# Designing a minibinder against small ribosomal subunit protein bS16

Target sequence: MAAKIRLQRHGSKKRPFYFIVVADARSPRDGKFIQKLGTYNPLTIPATIELDRQKALEWLNKGATPTDTVRRILSFKGVLYLKHLLRGVKLGLFDEAAAMQKFTAWSAEHDEQIKKRTAKAIEERKAKRRVASAAPRRAAAPREESAPNATAEGNSE

Starting binder: SEEEVAEVVKKAKDDKDKIEGLFKLVERYAKEKGSEEQKRKYKEIKENRDDYSSIELKILLMFLYAQITGKSFEVLVKIVFGLN

Predicted starting complex, target first:
Amino acid sequence: MAAKIRLQRHGSKKRPFYFIVVADARSPRDGKFIQKLGTYNPLTIPATIELDRQKALEWLNKGATPTDTVRRILSFKGVLYLKHLLRGVKLGLFDEAAAMQKFTAWSAEHDEQIKKRTAKAIEERKAKRRVASAAPRRAAAPREESAPNATAEGNSE
Amino acid sequence: SEEEVAEVVKKAKDDKDKIEGLFKLVERYAKEKGSEEQKRKYKEIKENRDDYSSIELKILLMFLYAQITGKSFEVLVKIVFGLN
Repeated sequence: MAAKIRLQRHGSKKRPFYFIVVADARSPRDGKFIQKLGTYNPLTIPATIELDRQKALEWLNKGATPTDTVRRILSFKGVLYLKHLLRGVKLGLFDEAAAMQKFTAWSAEHDEQIKKRTAKAIEERKAKRRVASAAPRRAAAPREESAPNATAEGNSE
Repeated sequence: SEEEVAEVVKKAKDDKDKIEGLFKLVERYAKEKGSEEQKRKYKEIKENRDDYSSIELKILLMFLYAQITGKSFEVLVKIVFGLN
């Protein structure tokens, strides 16, 4: 069986929400899956990723292939780095304590980078909201053409 | 709790003893507070323990303990592996 780790779309048309799932490669994208590993909500700030890192690591070790998007999620949550460090221990490149020191140091630096990115994203969203409410006229929007929804008045908050 | 992990590590005489203590601690939490999925995950680790290296067992048990208790995996592994 060729197992893939992929996103399964849920939620509504305007509010996407994803399950992170292990599924047979031949299964439809949004069909039956073998196991749910977590969820991904891209609409929150910061984006919310809930991931069972234990099961993700186990499936990767069994040869499950993540899609490019899931690979980025696994990298972001440290699963790929942890897998790399475990391989280094197995090959004798460093011992267990050194591997876990590398992992926890990476995690601390990674958490600080996330905090900075999150704060920046929040400030950019606040700035966009101020500009939108201060200039409700259409002149501020880039103009491709007036699409059928081109009466793009600002949405309420 | 994080303190319970620290006590297991402190009382352990060697790595084998540490792993056994961590198994007992995680088993108790899985039985008392674990979801059915979390109990199943514990069983899988225990039944397949011979397939895992020492570091893998410690990592898997701390991932599960963190999930059940809501504690930080990173803090738990610092305790288990004796990191600053």

All structures and binding outcomes described here were predicted by computation, and none was measured.

## The central helices and their flanks

The first trial combined E44L and L83Q. The binder's E44, on helix 3, formed a salt bridge with target K55, while L83, in the terminal loop, lay against target A97, M100 and Q101. Predicted binding was sharply reduced, and the variant could not be placed reliably. Losing either the charge pair or the hydrophobic contact could have been responsible.

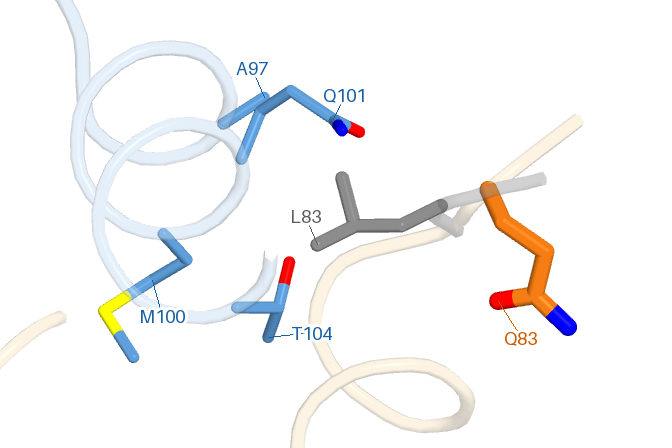
L83Q overlaid on the parent's pose near target A97, M100, Q101 and T104, with the old side chain gray, the new one orange and target residues blue. These views use one predicted model apiece and draw its polar contacts as dashes; the text goes by what most predictions agree on, which may be fewer bonds.

I19V shortened a helix 2 residue that had no stable contact with the target. Predicted binding was essentially unchanged. Valine made no stable contact either, and the starting design remained the parent.

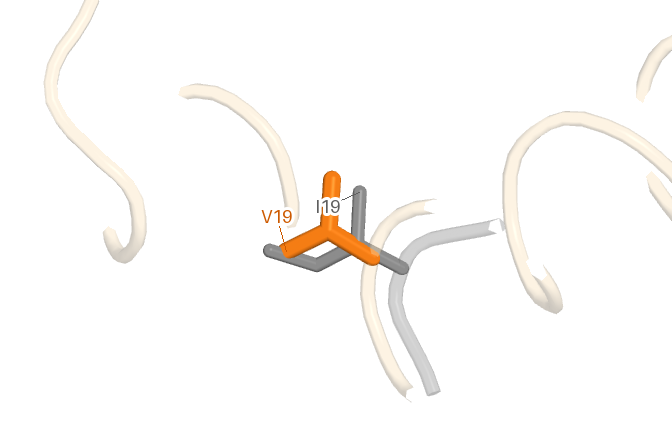
I19V, with no target residue close enough to draw.

I55H changed a helix 4 isoleucine that nestled among target L86, V89, E96 and M100 and hydrogen-bonded to E96 through the backbone. The mutation was predicted to weaken binding severely. No trustworthy complex emerged, perhaps because a rigid, polar ring fitted poorly on this largely hydrophobic patch.

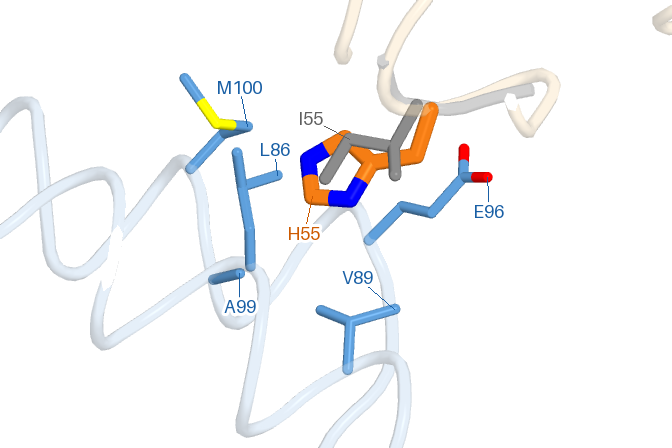
I55H overlaid on the parent's pose, with target L86, V89, E96 and M100.

Next came L64Y with E74R. Binder L64 only grazed target Q54, whereas E74, on helix 5, formed a salt bridge with target R53 and a hydrogen bond with S107. Together they were expected to hurt badly, and the binding mode became uncertain. Placing a positive charge near R53 was a plausible cause, though the bulky tyrosine may have contributed.

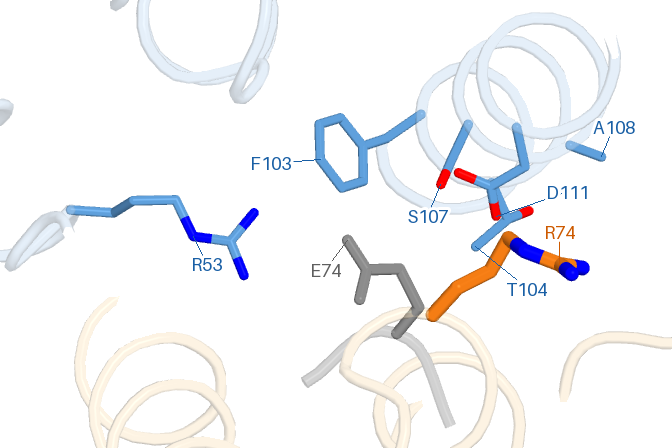
E74R with target R53, S107 and D111.

E74R was then paired with K41R, at a helix 3 lysine that bridged to target D52 and rested against target K55. Predicted binding again fell steeply. R41 kept the D52 bridge, while R74 lost the pairing with R53 but reached target D111, touched T104 and A108, and hydrogen-bonded to S107. Both trials containing R74 cast suspicion on the charge reversal, although neither isolated it.

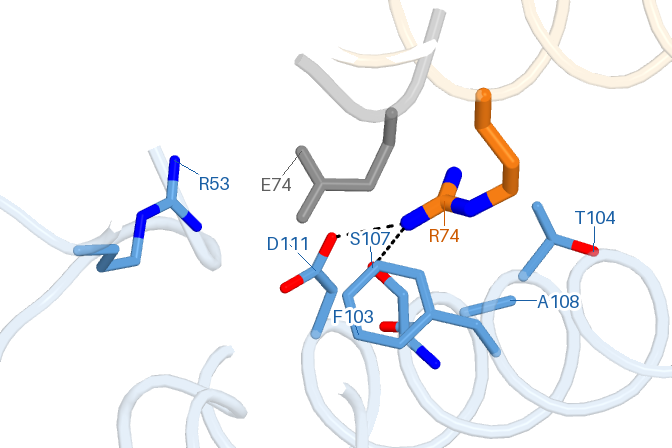
E74R with target R53, T104, S107, A108 and D111.

Another trial combined I55K, at the isoleucine beside target L86 and V89, with F73M, at a helix 5 ring that met target F103. The pair was predicted to diminish binding greatly and gave no dependable model. Lysine may have been costly to bury, or flexible methionine may have been a poor substitute for an aromatic contact.

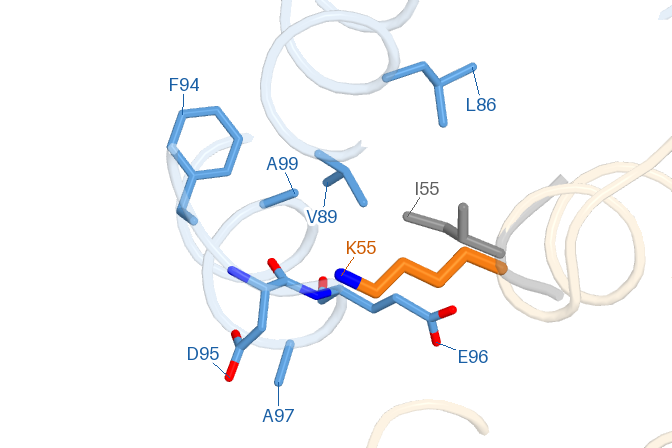
I55K overlaid on the parent's pose, with target L86, V89 and E96.

F63L replaced a helix 4 phenylalanine that contacted target R53, Q54 and L82. Predicted binding was reduced. Leucine still touched R53 and Q54 but no longer L82, suggesting that the ring's reach mattered as well as its hydrophobicity.

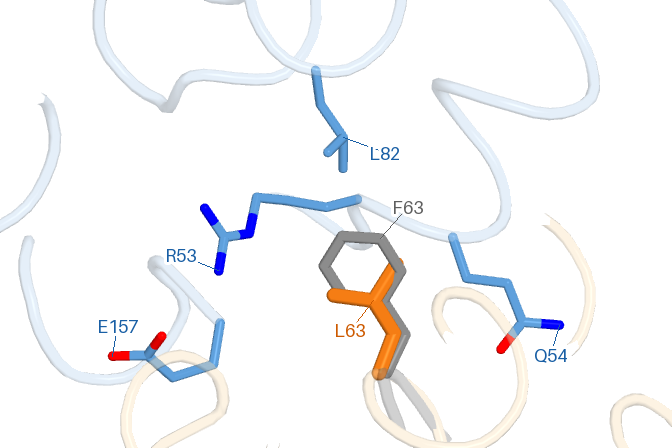
F63L with target R53, Q54 and L82.

E44D and I55A shortened both the acid paired with target K55 and the isoleucine on the L86 patch. This combination was predicted to strengthen binding and became the new parent. D44 kept the salt bridge, A55 touched only target E96, and binder E56 gained a bridge to target K90. A smaller residue at 55 may have let helix 4 settle more comfortably, which would fit the histidine and lysine results, but the gain could not be assigned to either mutation.

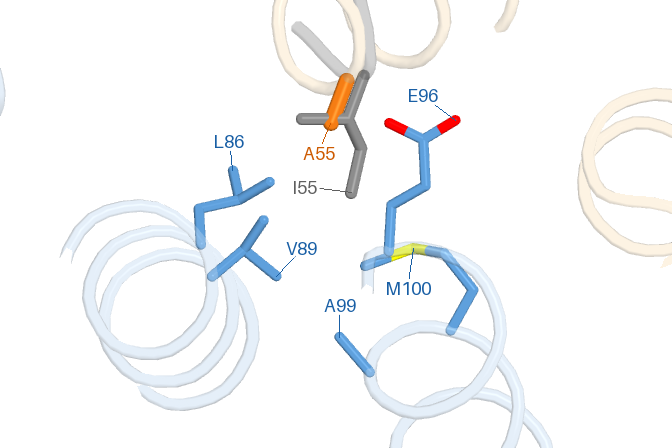
I55A with target L86, V89, E96 and M100.

## The faces opposite target M100 and L86

On that new parent, F81H altered a helix 5 ring lying against target E96 and M100. It was predicted to diminish binding. Histidine retained those neighbours and added target A97, but binder L83 lost A97 and binder E56 lost its bridge to K90. The polar ring was probably a poorer cover for the methionine.

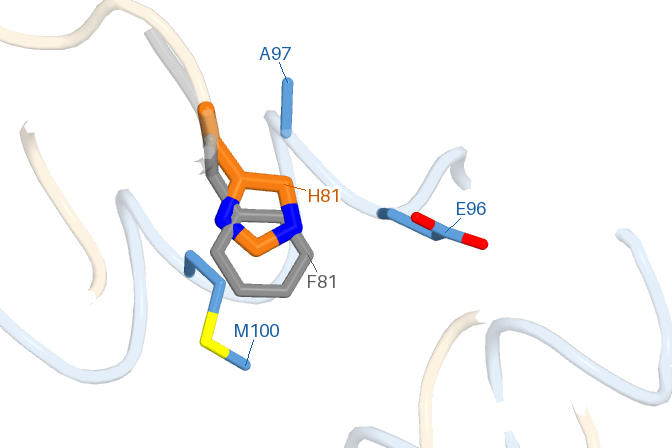
F81H with target E96, A97 and M100.

D15H and V77F were tested together. Binder D15, on helix 2, sat near the like-charged target E96, and V77, on helix 5, touched target M100. A large drop in binding was predicted, with no reliable placement of the binder. Phenylalanine may have overfilled the space at M100, masking any benefit from removing the repulsion, although the histidine could also have been at fault.

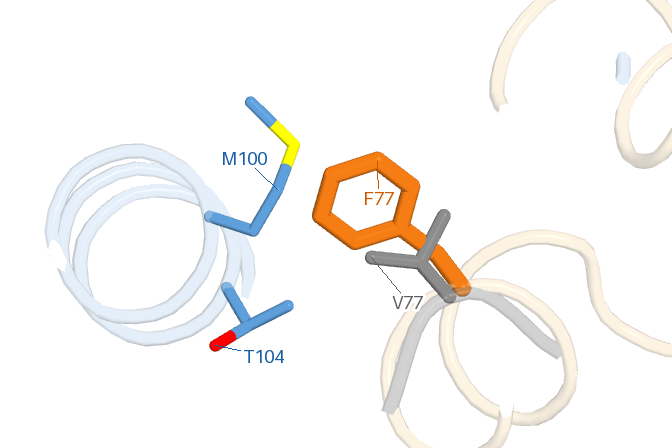
V77F overlaid on the parent's pose, with target M100 and T104.

E56M replaced the helix 4 glutamate that touched target L86 and bridged to K90. The mutation was predicted to boost binding and was carried forward with D44 and A55. Methionine gave up the bridge but contacted both target L57 and L86. Covering these leucines was apparently worth more than the charge pair.

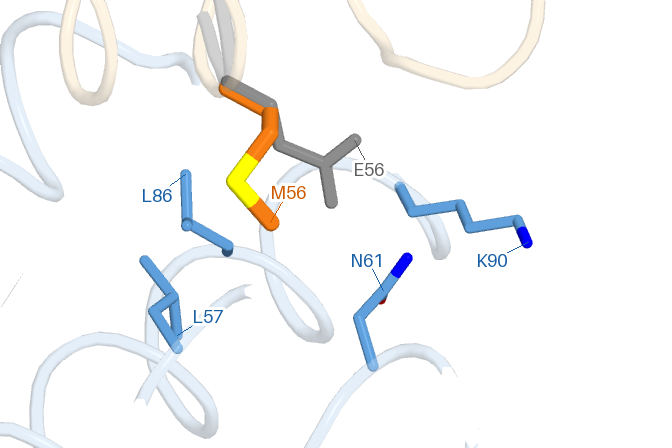
E56M with target L57, N61, L86 and K90.

## The rim and the target's R53–S107 patch

E74D shortened the acid that engaged target R53 and S107, and the accompanying N84S changed the binder's last residue, which only brushed target Q101. Predicted binding stayed about level, so the parent was retained. D74 kept the S107 hydrogen bond but lost the R53 bridge and lay near the like-charged target D111. S84 made no lasting contact, and binder M56 additionally touched target N61. The bridge thus appeared dispensable, at least in this combination.

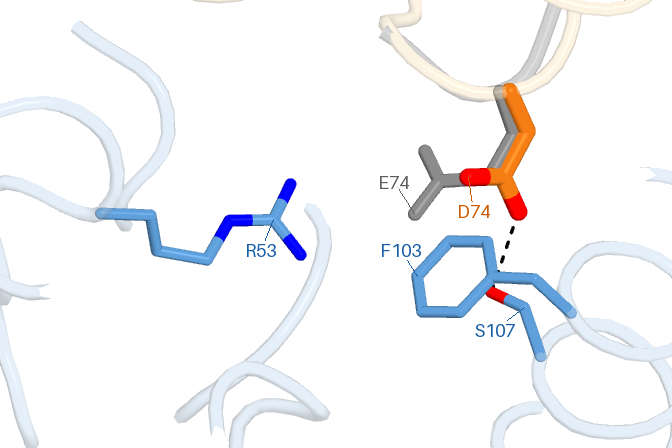
E74D with target R53, F103 and S107.

K18L changed a helix 2 lysine with no persistent target contact. It made no appreciable difference to predicted binding and was not kept. Leucine likewise stayed clear of the target.

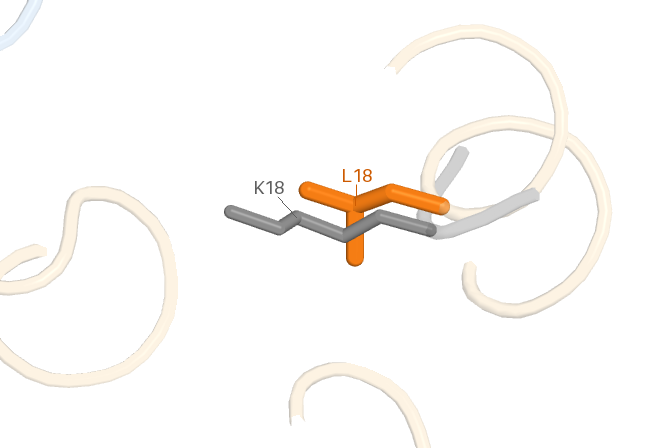
K18L, with no target residue close enough to draw.

L64R put a long, positive side chain on helix 4 where leucine had skimmed target Q54. Predicted binding was reduced. Arginine bridged to target D52 and hydrogen-bonded to Q54, while binder K41 rearranged its contacts with the same residues. These gains did not explain the outcome, though arginine may have competed with K41 for D52.

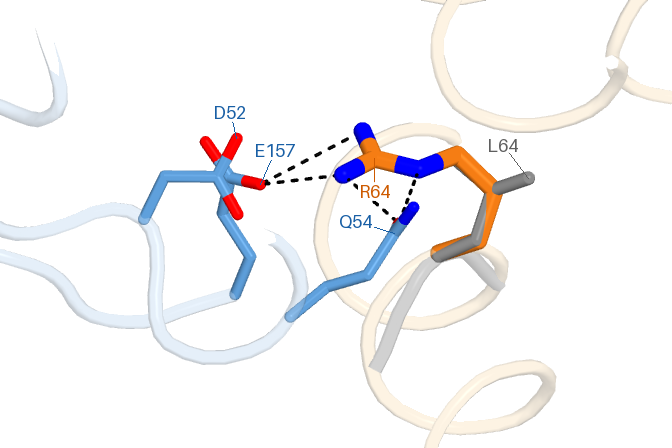
L64R with target D52 and Q54.

Y52A removed a ring from a binder loop at the fringe of target E58 and N61. Predicted binding was about the same, and the parent stood. Alanine had no regular contact, suggesting that the tyrosine had contributed little.

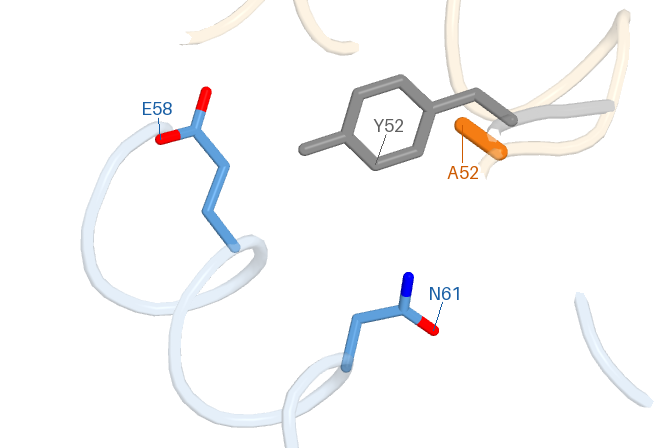
Y52A with target E58 and N61.

M56E and E74A together replaced the methionine on target L57 and L86 and the glutamate facing target R53 and S107. They were expected to hurt considerably. E56 regained the K90 bridge but lost L57, and A74 made only a glancing contact with target T104. Hydrophobic cover and polar anchoring had been lost at separate sites, and their costs probably added up.

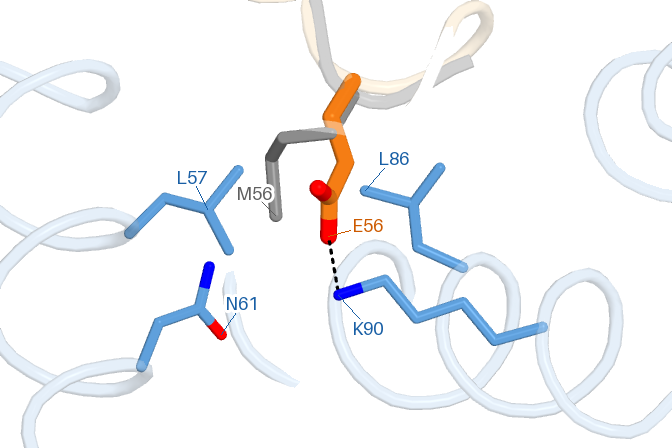
M56E with target L57, N61, L86 and K90.

E74A was also tried alone, removing the carboxylate from beside target R53 and S107 while leaving binder M56 in place. This was predicted to weaken binding, though less than the double mutation. Alanine lost both polar interactions, and binder L83 slipped off target Q101. Set beside the aspartate result, this suggested that an acid able to hydrogen-bond to S107 was useful even without the bridge.

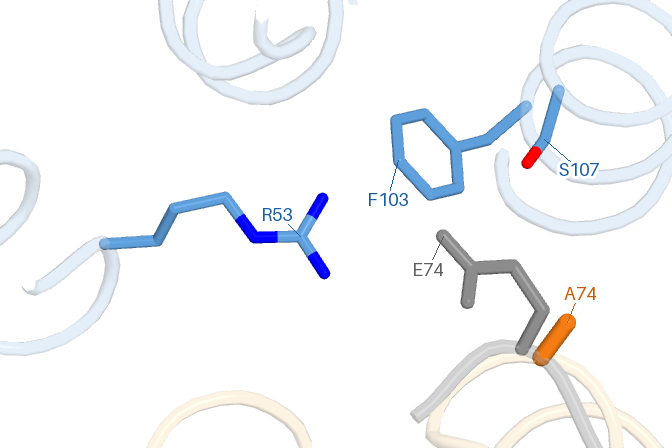
E74A with target R53, F103 and S107.

K58G was combined with E74T. Binder K58, on helix 4, bridged to target E96, and E74 still engaged target R53 and S107. Predicted binding was greatly reduced, and the complex could not be modelled with confidence. Both charge pairs were removed, and glycine may also have loosened the helix, so the causes could not be separated.

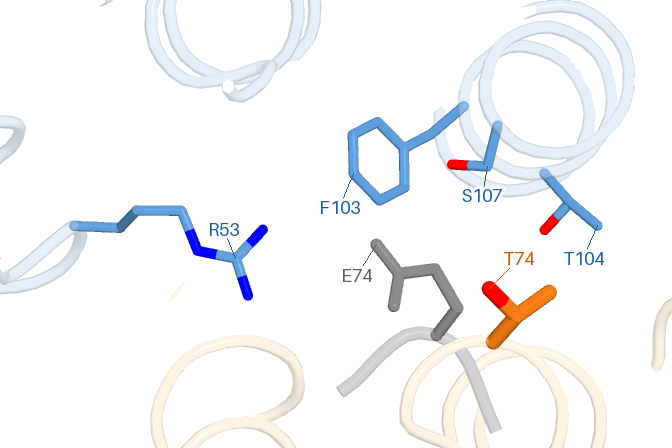
E74T with target R53, F103, T104 and S107.

## What the target wants from a binder

The best design carried E44D, I55A and E56M. It had a confidently modelled interface and was predicted to bind far better than the starting binder.

Final binder: SEEEVAEVVKKAKDDKDKIEGLFKLVERYAKEKGSEEQKRKYKDIKENRDDYSSAMLKILLMFLYAQITGKSFEVLVKIVFGLN

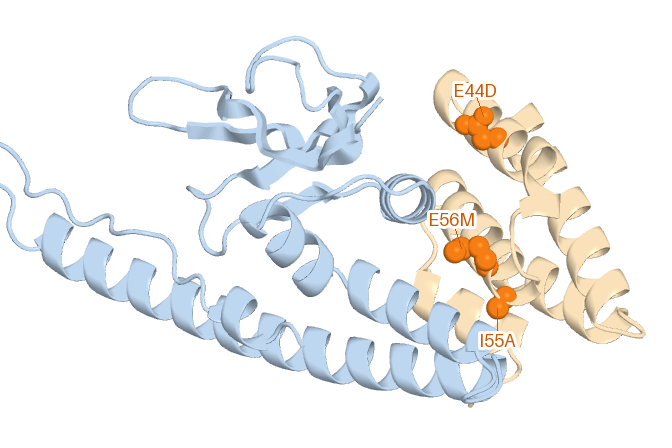
The final complex, with the target pale blue, the binder pale orange and side chains that differ from the start as orange spheres.

The predictions favor a hydrophobic face on binder helices 4 and 5. Methionine at 56 suited target L57 and L86, phenylalanine at 63 reached L82, and phenylalanine at 81 covered M100. Binder I59, F73, V77 and L83 completed this face, though none was tested alone. At 55, the best design had a small alanine.

Around that face, the predictions favor complementary charges: an acid at binder 74 near target R53 and S107, an acid at 44 for target K55, and lysines at 41 and 58 for target D52 and E96. Only the first of these positions was probed by a single mutation. Binder positions 18, 19 and 52 tolerated the substitutions tried.

The predictions argue against histidine at binder 55 or 81, leucine at 63, arginine at 64 and alanine at 74. Lysine at 55, arginine at 74 and phenylalanine at 77 were also suspect, but only from paired mutations. An extra salt bridge did not guarantee stronger predicted binding, and beside the target's leucines a well-fitting hydrophobic side chain did better.